The target was a DUF2283 domain-containing protein from Chloroflexota.

Target sequence: MEQVKVYYDPVGNSLTVWFGEPTREDVSTMVTDDLVVMKDKEGRVIGVEKLFFAAQPGTLRVQFETLTSALDALTK

Starting antibody Fv, each chain numbered sequentially: VH: EVQLVESGGGLVQPDGSLRLSCAVSGYNDISRFIMNWIRQTPGKGLEWVASVVKRGFTFYNPSVKGRITISRDGSKNTFYLQMNSLRAEDTAVYYCAKLTPLGGSFPFDVWGQGTLVTVSS VL: DIQLTQSPSSLSASVGDRVTITCRASKSLTDDGNNKLNWYQQKPGRAPKLLIYAGSYLQSGVPSRFSGSGSGTHFTLTISSLQPEDFATYYCQQHDKGKSTFGQGTKVEIK

Predicted complex (target, then binder):
């Protein structure tokens, strides 16, 4: 069950992307003035949070695309 | 609606300490707020002092580095400004203010009434 | 650090006059068409009040005689017909990654 969770916080003005379960978070570190990285106890990155992120209601769009290889197109 | 009330200002001697409070009403989870202290003097206008954001990360004006700490206490629904080693130039009205995204910018849309800090000889 | 410089520092005007105040930034405040510059009005003894956000949008409850314009490093606040209640000090402000700066203010006085 592979899942990427995207949370927008309109009160705290942040966008969070989780690559693993948020309950596994061990530490979070601000790596730039507006970017936080969340890691589990094994040091794996399980999420990122972009601070000072704002969108008008109903204007946030998330686009998911899978890039294809030219070789994949040639084989079948 | 969100309301902010500052307290804790007053007269303090040079090199003294003071803690200002910003009580929040109208919302229960202040850990989500982007809260700021802004000060004002007659000669220098408005000067941003400090911010606290989600997860408790903080930002400070270089002019106050090492002397001032912003913090919050969610159980009391209150933000604080701890000021140490106070100097005459710290004499100002101190406002707490909420930073809110509007139209792709981040203005201060809610302000407290201000609290006066006087550092005197 | 982004510096904001307002012009003029003060002005005298009469009721009914058109007033223009400028704010210049040391760095562009426009990102993806969003102007990250805000304007405030402050009367003596009171907290600042938000007038204009994002360069040109009127905050709720602000009279339409107030308008904002500009982009990049140059922004203006215009009062089309000055009223007695508009005699105040006006500030521009920007925010960038947790840090905010204000212009030095423009005092609008009765002539």
């Amino acid at each position: 069950m592979e899942q990427v969770k995207v949370y927008y916080d309109p009160v705290g003005n942040s966008l969070t992307v989780w690559f693993g379960e948020p309950t596994r978070e061990d530490v979070s570190t601000m790596v730039t003035d507006d970017l936080v990285v969340m890691k589990d106890k094994e040091g794996r990155v399980i999420g990122v949070e972009k601070l000072f992120f704002a969108a008008q209601p109903g204007t946030l769009r998330v686009q998911f695309e899978t890039l294809t290889s030219a070789l994949d197109a040639l084989t079948k | 609606e969100v309301q902010l009330v500052e307290s804790g200002g007053g007269l303090v001697q040079p090199d003294g300490s003071l803690r200002l409070s910003c009580a929040v009403s109208g919302y229960n989870d202040i850990s989500r707020f982007i809260m700021n202290w802004i000060r004002q003097t007659p000669g220098k206008g408005l000067e941003w002092v400090a911010s606290v954001v989600k997860r408790g990360f903080t930002f400070y004006n270089p002019s106050v580095k090492g002397r001032i700490t912003i913090s919050r206490d969610g159980s009391k629904n209150t933000f604080y400004l701890q000021m140490n080693s106070l100097r005459a130039e710290d004499t100002a009205v101190y406002y707490c203010a909420k930073l809110t995204p509007l139209g792709g910018s981040f203005p201060f849309d809610v302000w407290g009434q201000g609290t006066l800090v006087t550092v005197s000889s | 650090d982004i510096q904001l410089t307002q012009s003029p520092s003060s002005l005298s005007a009469s009721v009914g006059d058109r007033v223009t105040i400028t704010c210049r930034a040391s760095k562009s405040l426009t990102d993806d068409g969003n102007n990250k510059l805000n304007w405030y009005q402050q009367k003596p003894g009171r907290a600042p009040k938000l007038l204009i956000y994002a360069g040109s949008y009127l905050q709720s409850g602000v009279p339409s005689r107030f308008s904002g314009s500009g982009s990049g490093t140059h922004f203006t606040l215009t009062i089309s017909s000055l009223q007695p209640e508009d005699f105040a000090t006006y500030y521009c402000q920007q925010h960038d990654k947790g840090k905010s700066t204000f212009g030095q203010g423009t005092k609008v006085e009765i002539k």

All structures were modelled, and every gain, loss or tie described here was computed rather than measured.

## Round 1

The changes were heavy-chain R32→N (CDR-H1) and F106→Y (CDR-H3), and light-chain H95→F (CDR-L3). R32 had salt-bridged target D9, touched V11 and made a backbone hydrogen bond with G12. F106 had contacted target N13, F52 and A54, and H95 had touched F52.

The variant drew level in the prediction, and the starting design remained the reference. Heavy-chain N32 touched only target G12, Y106 made faint contacts, and light-chain F95 retained F52. The lost salt bridge may have mattered little, or been offset.

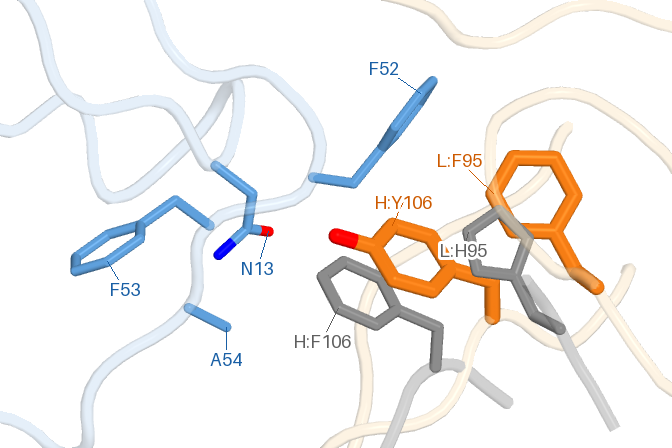
Heavy-chain F106→Y and light-chain H95→F with target N13, F52, F53 and A54, showing old side chains in gray, new ones in orange and target residues in blue. Dashes in these pictures mark polar contacts in a single prediction; the description keeps to bonds found in a majority of the models.

## Round 2

Heavy-chain K54→W (CDR-H2) was paired with G103→D (CDR-H3). K54 had salt-bridged target D9 and E49, hydrogen-bonded to S14 and touched G12, while G103 had grazed Q56.

The pair underperformed in silico and was dropped. W54 only brushed target E49. A new hydrogen bond from D103 to target Q56 apparently could not make up for removing a positive charge between two carboxylates.

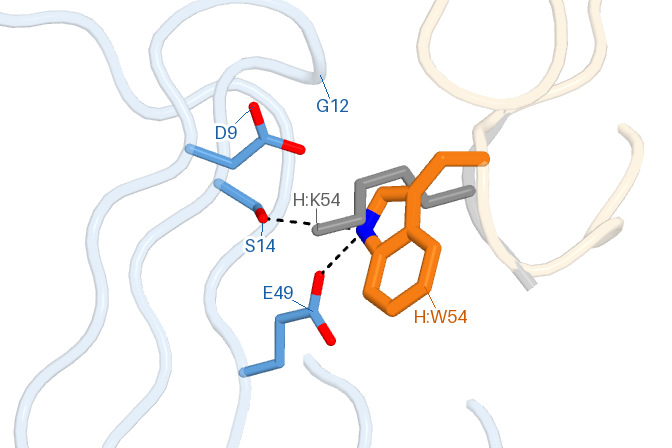
Heavy-chain K54→W with target D9, G12, S14 and E49.

## Round 3

The heavy chain received F33→L and I34→S in CDR-H1, and R55→N in CDR-H2. F33 had rested against target V11, and I34 against N13 and F52. R55 had salt-bridged target E25 and E49 and touched M38.

These changes were predicted to weaken binding and were discarded. L33 scarcely reached target V11, S34 had no stable partner, and N55 made only a hydrogen bond to E49. The smaller side chains probably sacrificed both nonpolar contact and charge pairing.

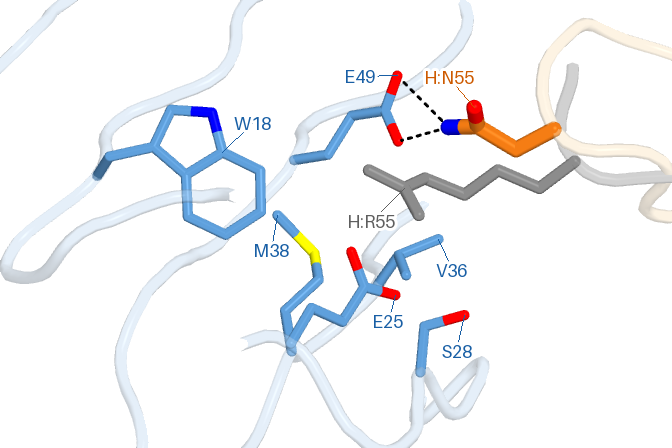
Heavy-chain R55→N with target E25, M38, E49 and nearby residues.

## Round 4

Heavy-chain R32→L accompanied F57→W (CDR-H2). R32 had engaged target D9, V11 and G12, while F57 had covered T29, M30 and V36.

The variant came out ahead in the prediction and became the reference. L32 kept only target V11, whereas W57 retained the phenylalanine's partners and added S28. The larger indole ring plausibly covered these strand residues better, although neither change was tested alone.

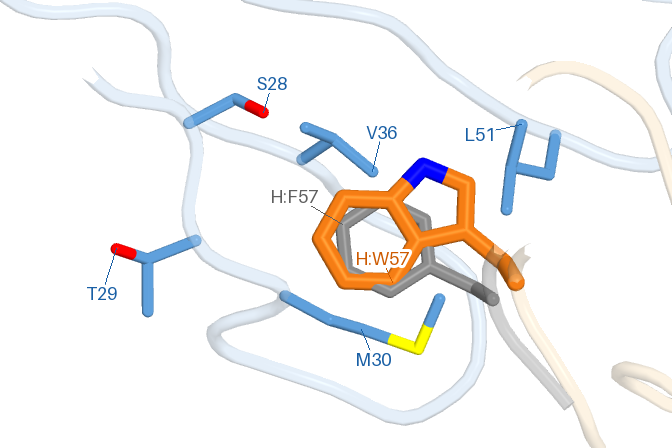
Heavy-chain F57→W with target S28, T29, M30, V36 and L51.

## Round 5

This round combined heavy-chain I34→L, V53→T (CDR-H2) and K54→N. I34 had touched target N13 and F52, and V53 had also met F52. K54 had bridged target D9 and E49, with further contacts to G12, S14 and L51.

The design fell far behind in the prediction and was set aside. L34 lost target F52, while T53 kept it. N54 hydrogen-bonded to target D9 and touched G12, but a short, neutral amide cannot replace two salt bridges, which likely contributed to the decline.

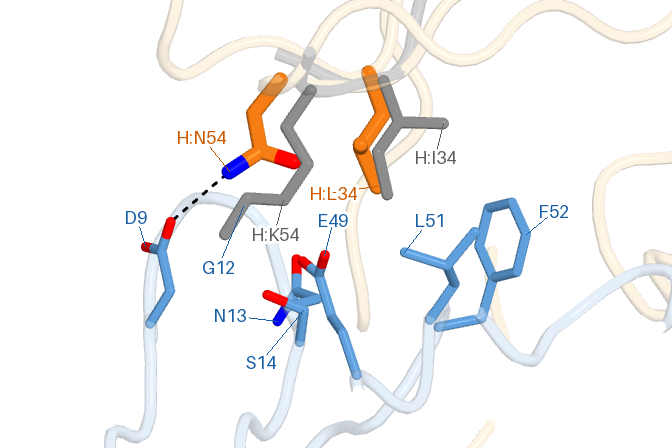
Heavy-chain K54→N and I34→L with target D9, N13, E49, F52 and nearby residues.

## Round 6

Heavy-chain V53→M and W57→D altered the residues lying against target F52 and against S28, T29, M30 and V36, respectively.

Binding was predicted to weaken sharply, so the reference stood. The complex could not be modelled reliably, leaving the new contacts unknown. Aspartate would be expected to cover methionine and valine poorly, and the longer M53 may have crowded its site.

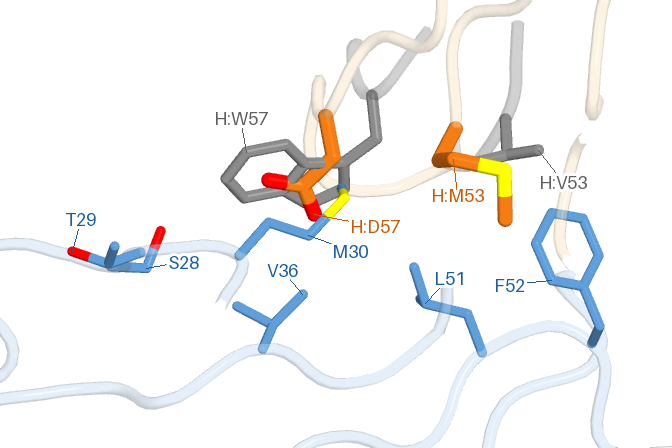
Heavy-chain W57→D and V53→M with target S28, T29, M30, V36, L51 and F52.

## Round 7

Heavy-chain V53→L was made with light-chain K97→Y (CDR-L3). The valine had contacted target F52, and the lysine had lain along D33 and D34.

This combination greatly underperformed in silico and was not kept. Heavy-chain L53 reached target L51 as well as F52, while light-chain Y97 retained only D34. Losing a positive charge beside an acidic loop may have hurt, as may the extra bulk at heavy-chain 53.

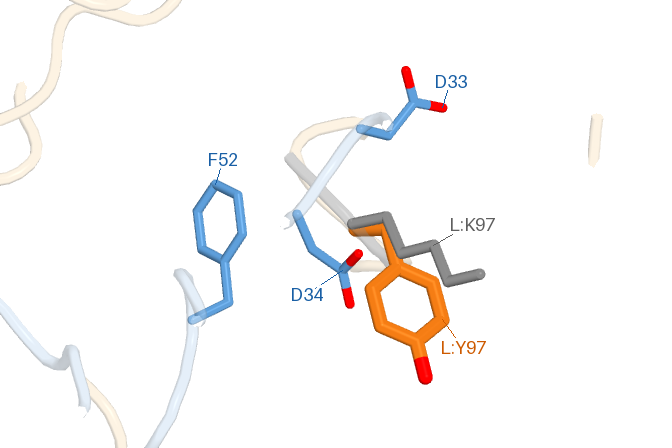
Light-chain K97→Y with target D33, D34 and F52.

## Round 8

The heavy-chain changes were Y27→W (CDR-H1), K54→L and P101→I (CDR-H3). Y27 had grazed target V11, K54 had paired with D9 and E49, and P101 had sat against N13 and A54.

A large loss of binding was predicted, and the changes were abandoned. No trustworthy arrangement of the complex emerged. Leucine could supply none of the lysine's polar bonds, and replacing proline may also have loosened CDR-H3.

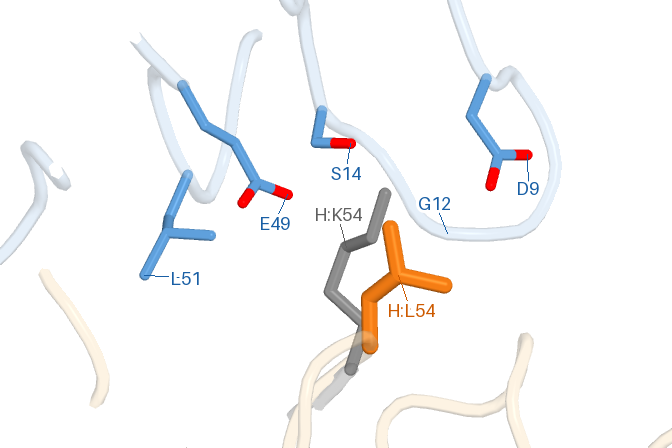
Heavy-chain K54→L with target D9, G12, S14, E49 and L51.

## Round 9

Heavy-chain Y27→I was combined with R55→K. Y27 had only lightly touched target V11, and R55 had formed a salt bridge with E25 in the reference.

The reference was retained, as the variant came out far behind in the prediction. I27 made no lasting contact, and K55 paired with target E49 instead of E25. Heavy-chain F33 also lost target V11, and K54 lost its hydrogen bond to S14. Charge alone may not suffice at position 55, where arginine offers greater reach.

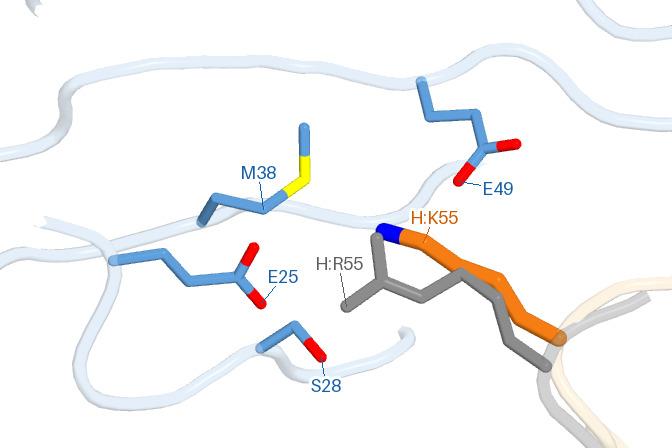
Heavy-chain R55→K with target E25, S28, M38 and E49.

## Round 10

Heavy-chain P101→E and light-chain K97→F replaced a proline touching target N13 and A54 and a lysine touching D33 and D34.

The pair was predicted to weaken binding greatly and went no further. Its placement on the target was too uncertain to assign contacts. Both changes made the binder more negative, which plausibly suited this acidic surface poorly.

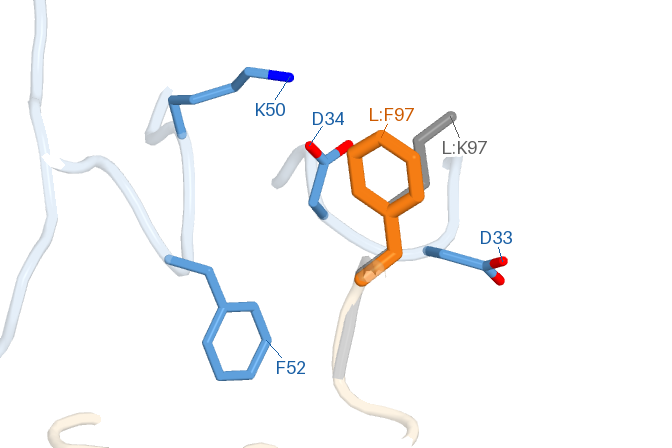
Light-chain K97→F with target D33, D34, K50 and F52.

## Round 11

Heavy-chain L32→G was joined by P107→V (CDR-H3). L32 had contacted target V11, whereas P107 had no consistent partner.

The variant outperformed the reference in silico and replaced it. G32 just skimmed target V11 and G12, and V107 still had no regular contact. The contacts did not explain the gain, though altered loop flexibility was a possibility.

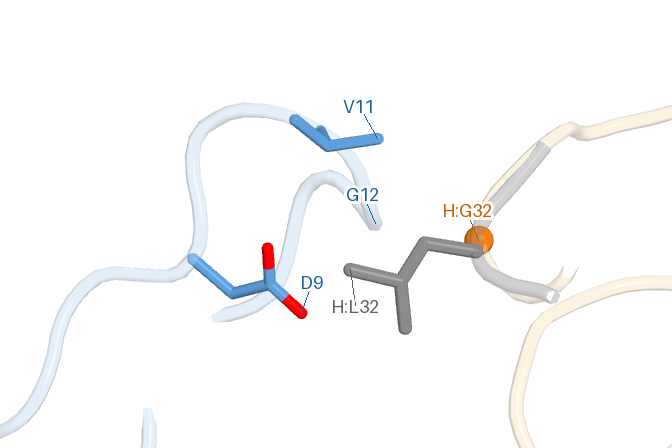
Heavy-chain L32→G with target D9, V11 and G12.

## Round 12

Heavy-chain T100→G (CDR-H3) was combined with light-chain H95→F and K99→R (CDR-L3). Only H95 had touched the target consistently, at F52.

Together they were predicted to strengthen binding, giving a new reference. Heavy-chain G100 remained out of steady contact, and R55 lost a salt bridge to target E49. Light-chain F95 kept target F52, while R99 gained a salt bridge to D33. That bridge was a plausible contributor, but was not isolated, and F95 had also appeared in the tie of round 1.

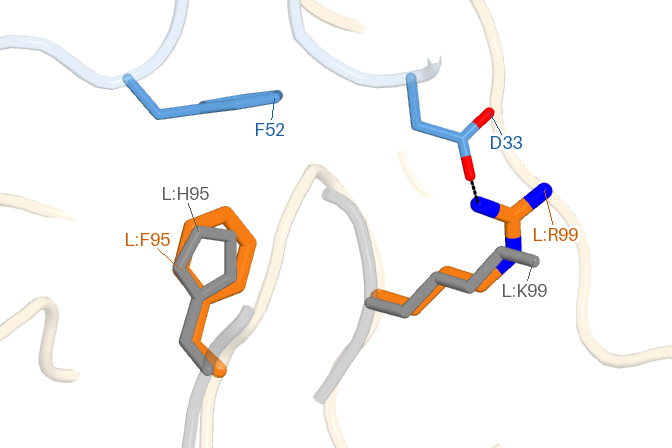
Light-chain H95→F and K99→R with target D33 and F52.

## Round 13

The next changes were heavy-chain F33→W and K54→Y. F33 had leaned on target V11, and K54 had engaged D9, G12, S14, E49 and L51.

The result underperformed in silico by a wide margin and was not adopted. W33 lost target V11, and Y54 retained only G12. Heavy-chain R55 regained its bridge to target E49, but this apparently could not compensate for the missing lysine.

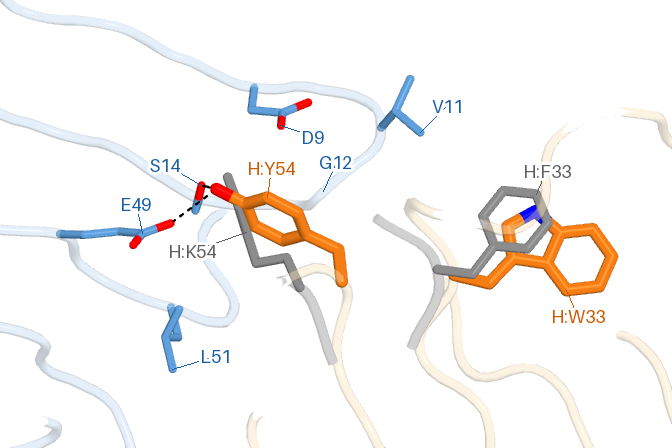
Heavy-chain K54→Y and F33→W with target D9, V11, G12, S14, E49 and L51.

## Round 14

Heavy-chain F106→P and light-chain F95→L replaced two rings adjoining target F52, the first of which had also touched N13.

The prediction put this variant far behind, leaving the reference unchanged. Heavy-chain P106 touched only target A54, while light-chain L95 still met F52. Heavy-chain K54 also lost its hydrogen bond to target S14. Thinning the aromatic cluster around F52 probably cost packing, and proline may have reshaped CDR-H3.

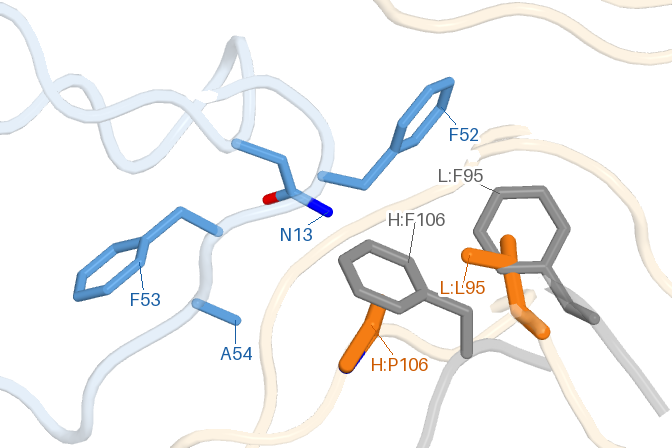
Heavy-chain F106→P and light-chain F95→L with target N13, F52, F53 and A54.

## Round 15

Heavy-chain Y27→K and V53→K placed lysines at positions that had contacted target V11 and F52, respectively.

Much weaker binding was predicted, and neither change was kept. K27 found no stable partner, and heavy-chain F33 lost target V11 too. K53 touched target L51 and F52 and hydrogen-bonded to the backbone of G12 and L51. Those bonds may not have repaid the cost of enclosing a charge in a partly nonpolar site.

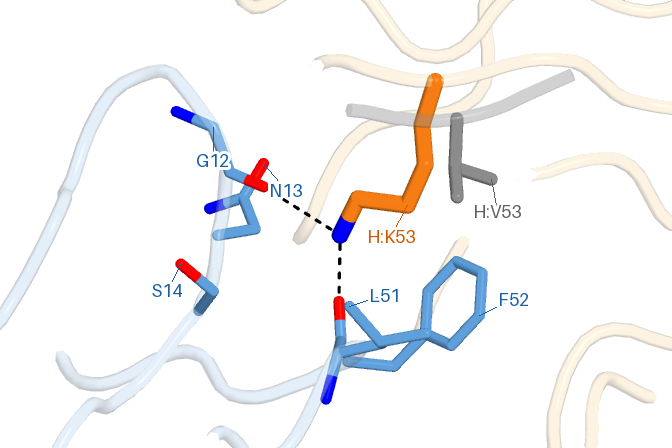
Heavy-chain V53→K with target G12, N13, S14, L51 and F52.

## Final design and target preferences

The best design was that of round 12, which far outperformed the start in silico, with a moderately confident interface model. It carried heavy-chain R32→G, F57→W, T100→G and P107→V, and light-chain H95→F and K99→R.

Final sequence: VH: EVQLVESGGGLVQPDGSLRLSCAVSGYNDISGFIMNWIRQTPGKGLEWVASVVKRGWTFYNPSVKGRITISRDGSKNTFYLQMNSLRAEDTAVYYCAKLGPLGGSFVFDVWGQGTLVTVSS VL: DIQLTQSPSSLSASVGDRVTITCRASKSLTDDGNNKLNWYQQKPGRAPKLLIYAGSYLQSGVPSRFSGSGSGTHFTLTISSLQPEDFATYYCQQFDKGRSTFGQGTKVEIK

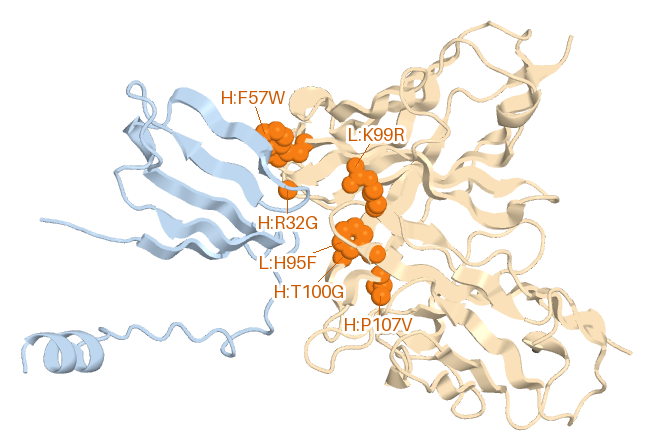
The final complex, with the target in pale blue, the binder in pale orange and side chains differing from the start as orange spheres.

Because changes were always grouped, preferences at single positions were inferred. The predictions favored positive side chains facing the target's acids: heavy-chain K54 between D9 and E49, heavy-chain R55 at E25, and light-chain K97 and R99 beside the D33–D34 loop. The salt bridge from heavy-chain 32 appeared dispensable.

They also favored nonpolar cover for target F52, supplied by heavy-chain I34, V53, F59 and F106 and light-chain F95. Elsewhere, the preferred heavy-chain residues were a broad W57 over target S28–M30 and V36, aromatic Y27 and F33 at V11, and P101 against N13 and A54.

The predictions argued against uncharged residues at heavy-chain 54 or light-chain 97, longer or polar residues at heavy-chain 53, shorter ones at heavy-chain 55, and acids at heavy-chain 57 or 101.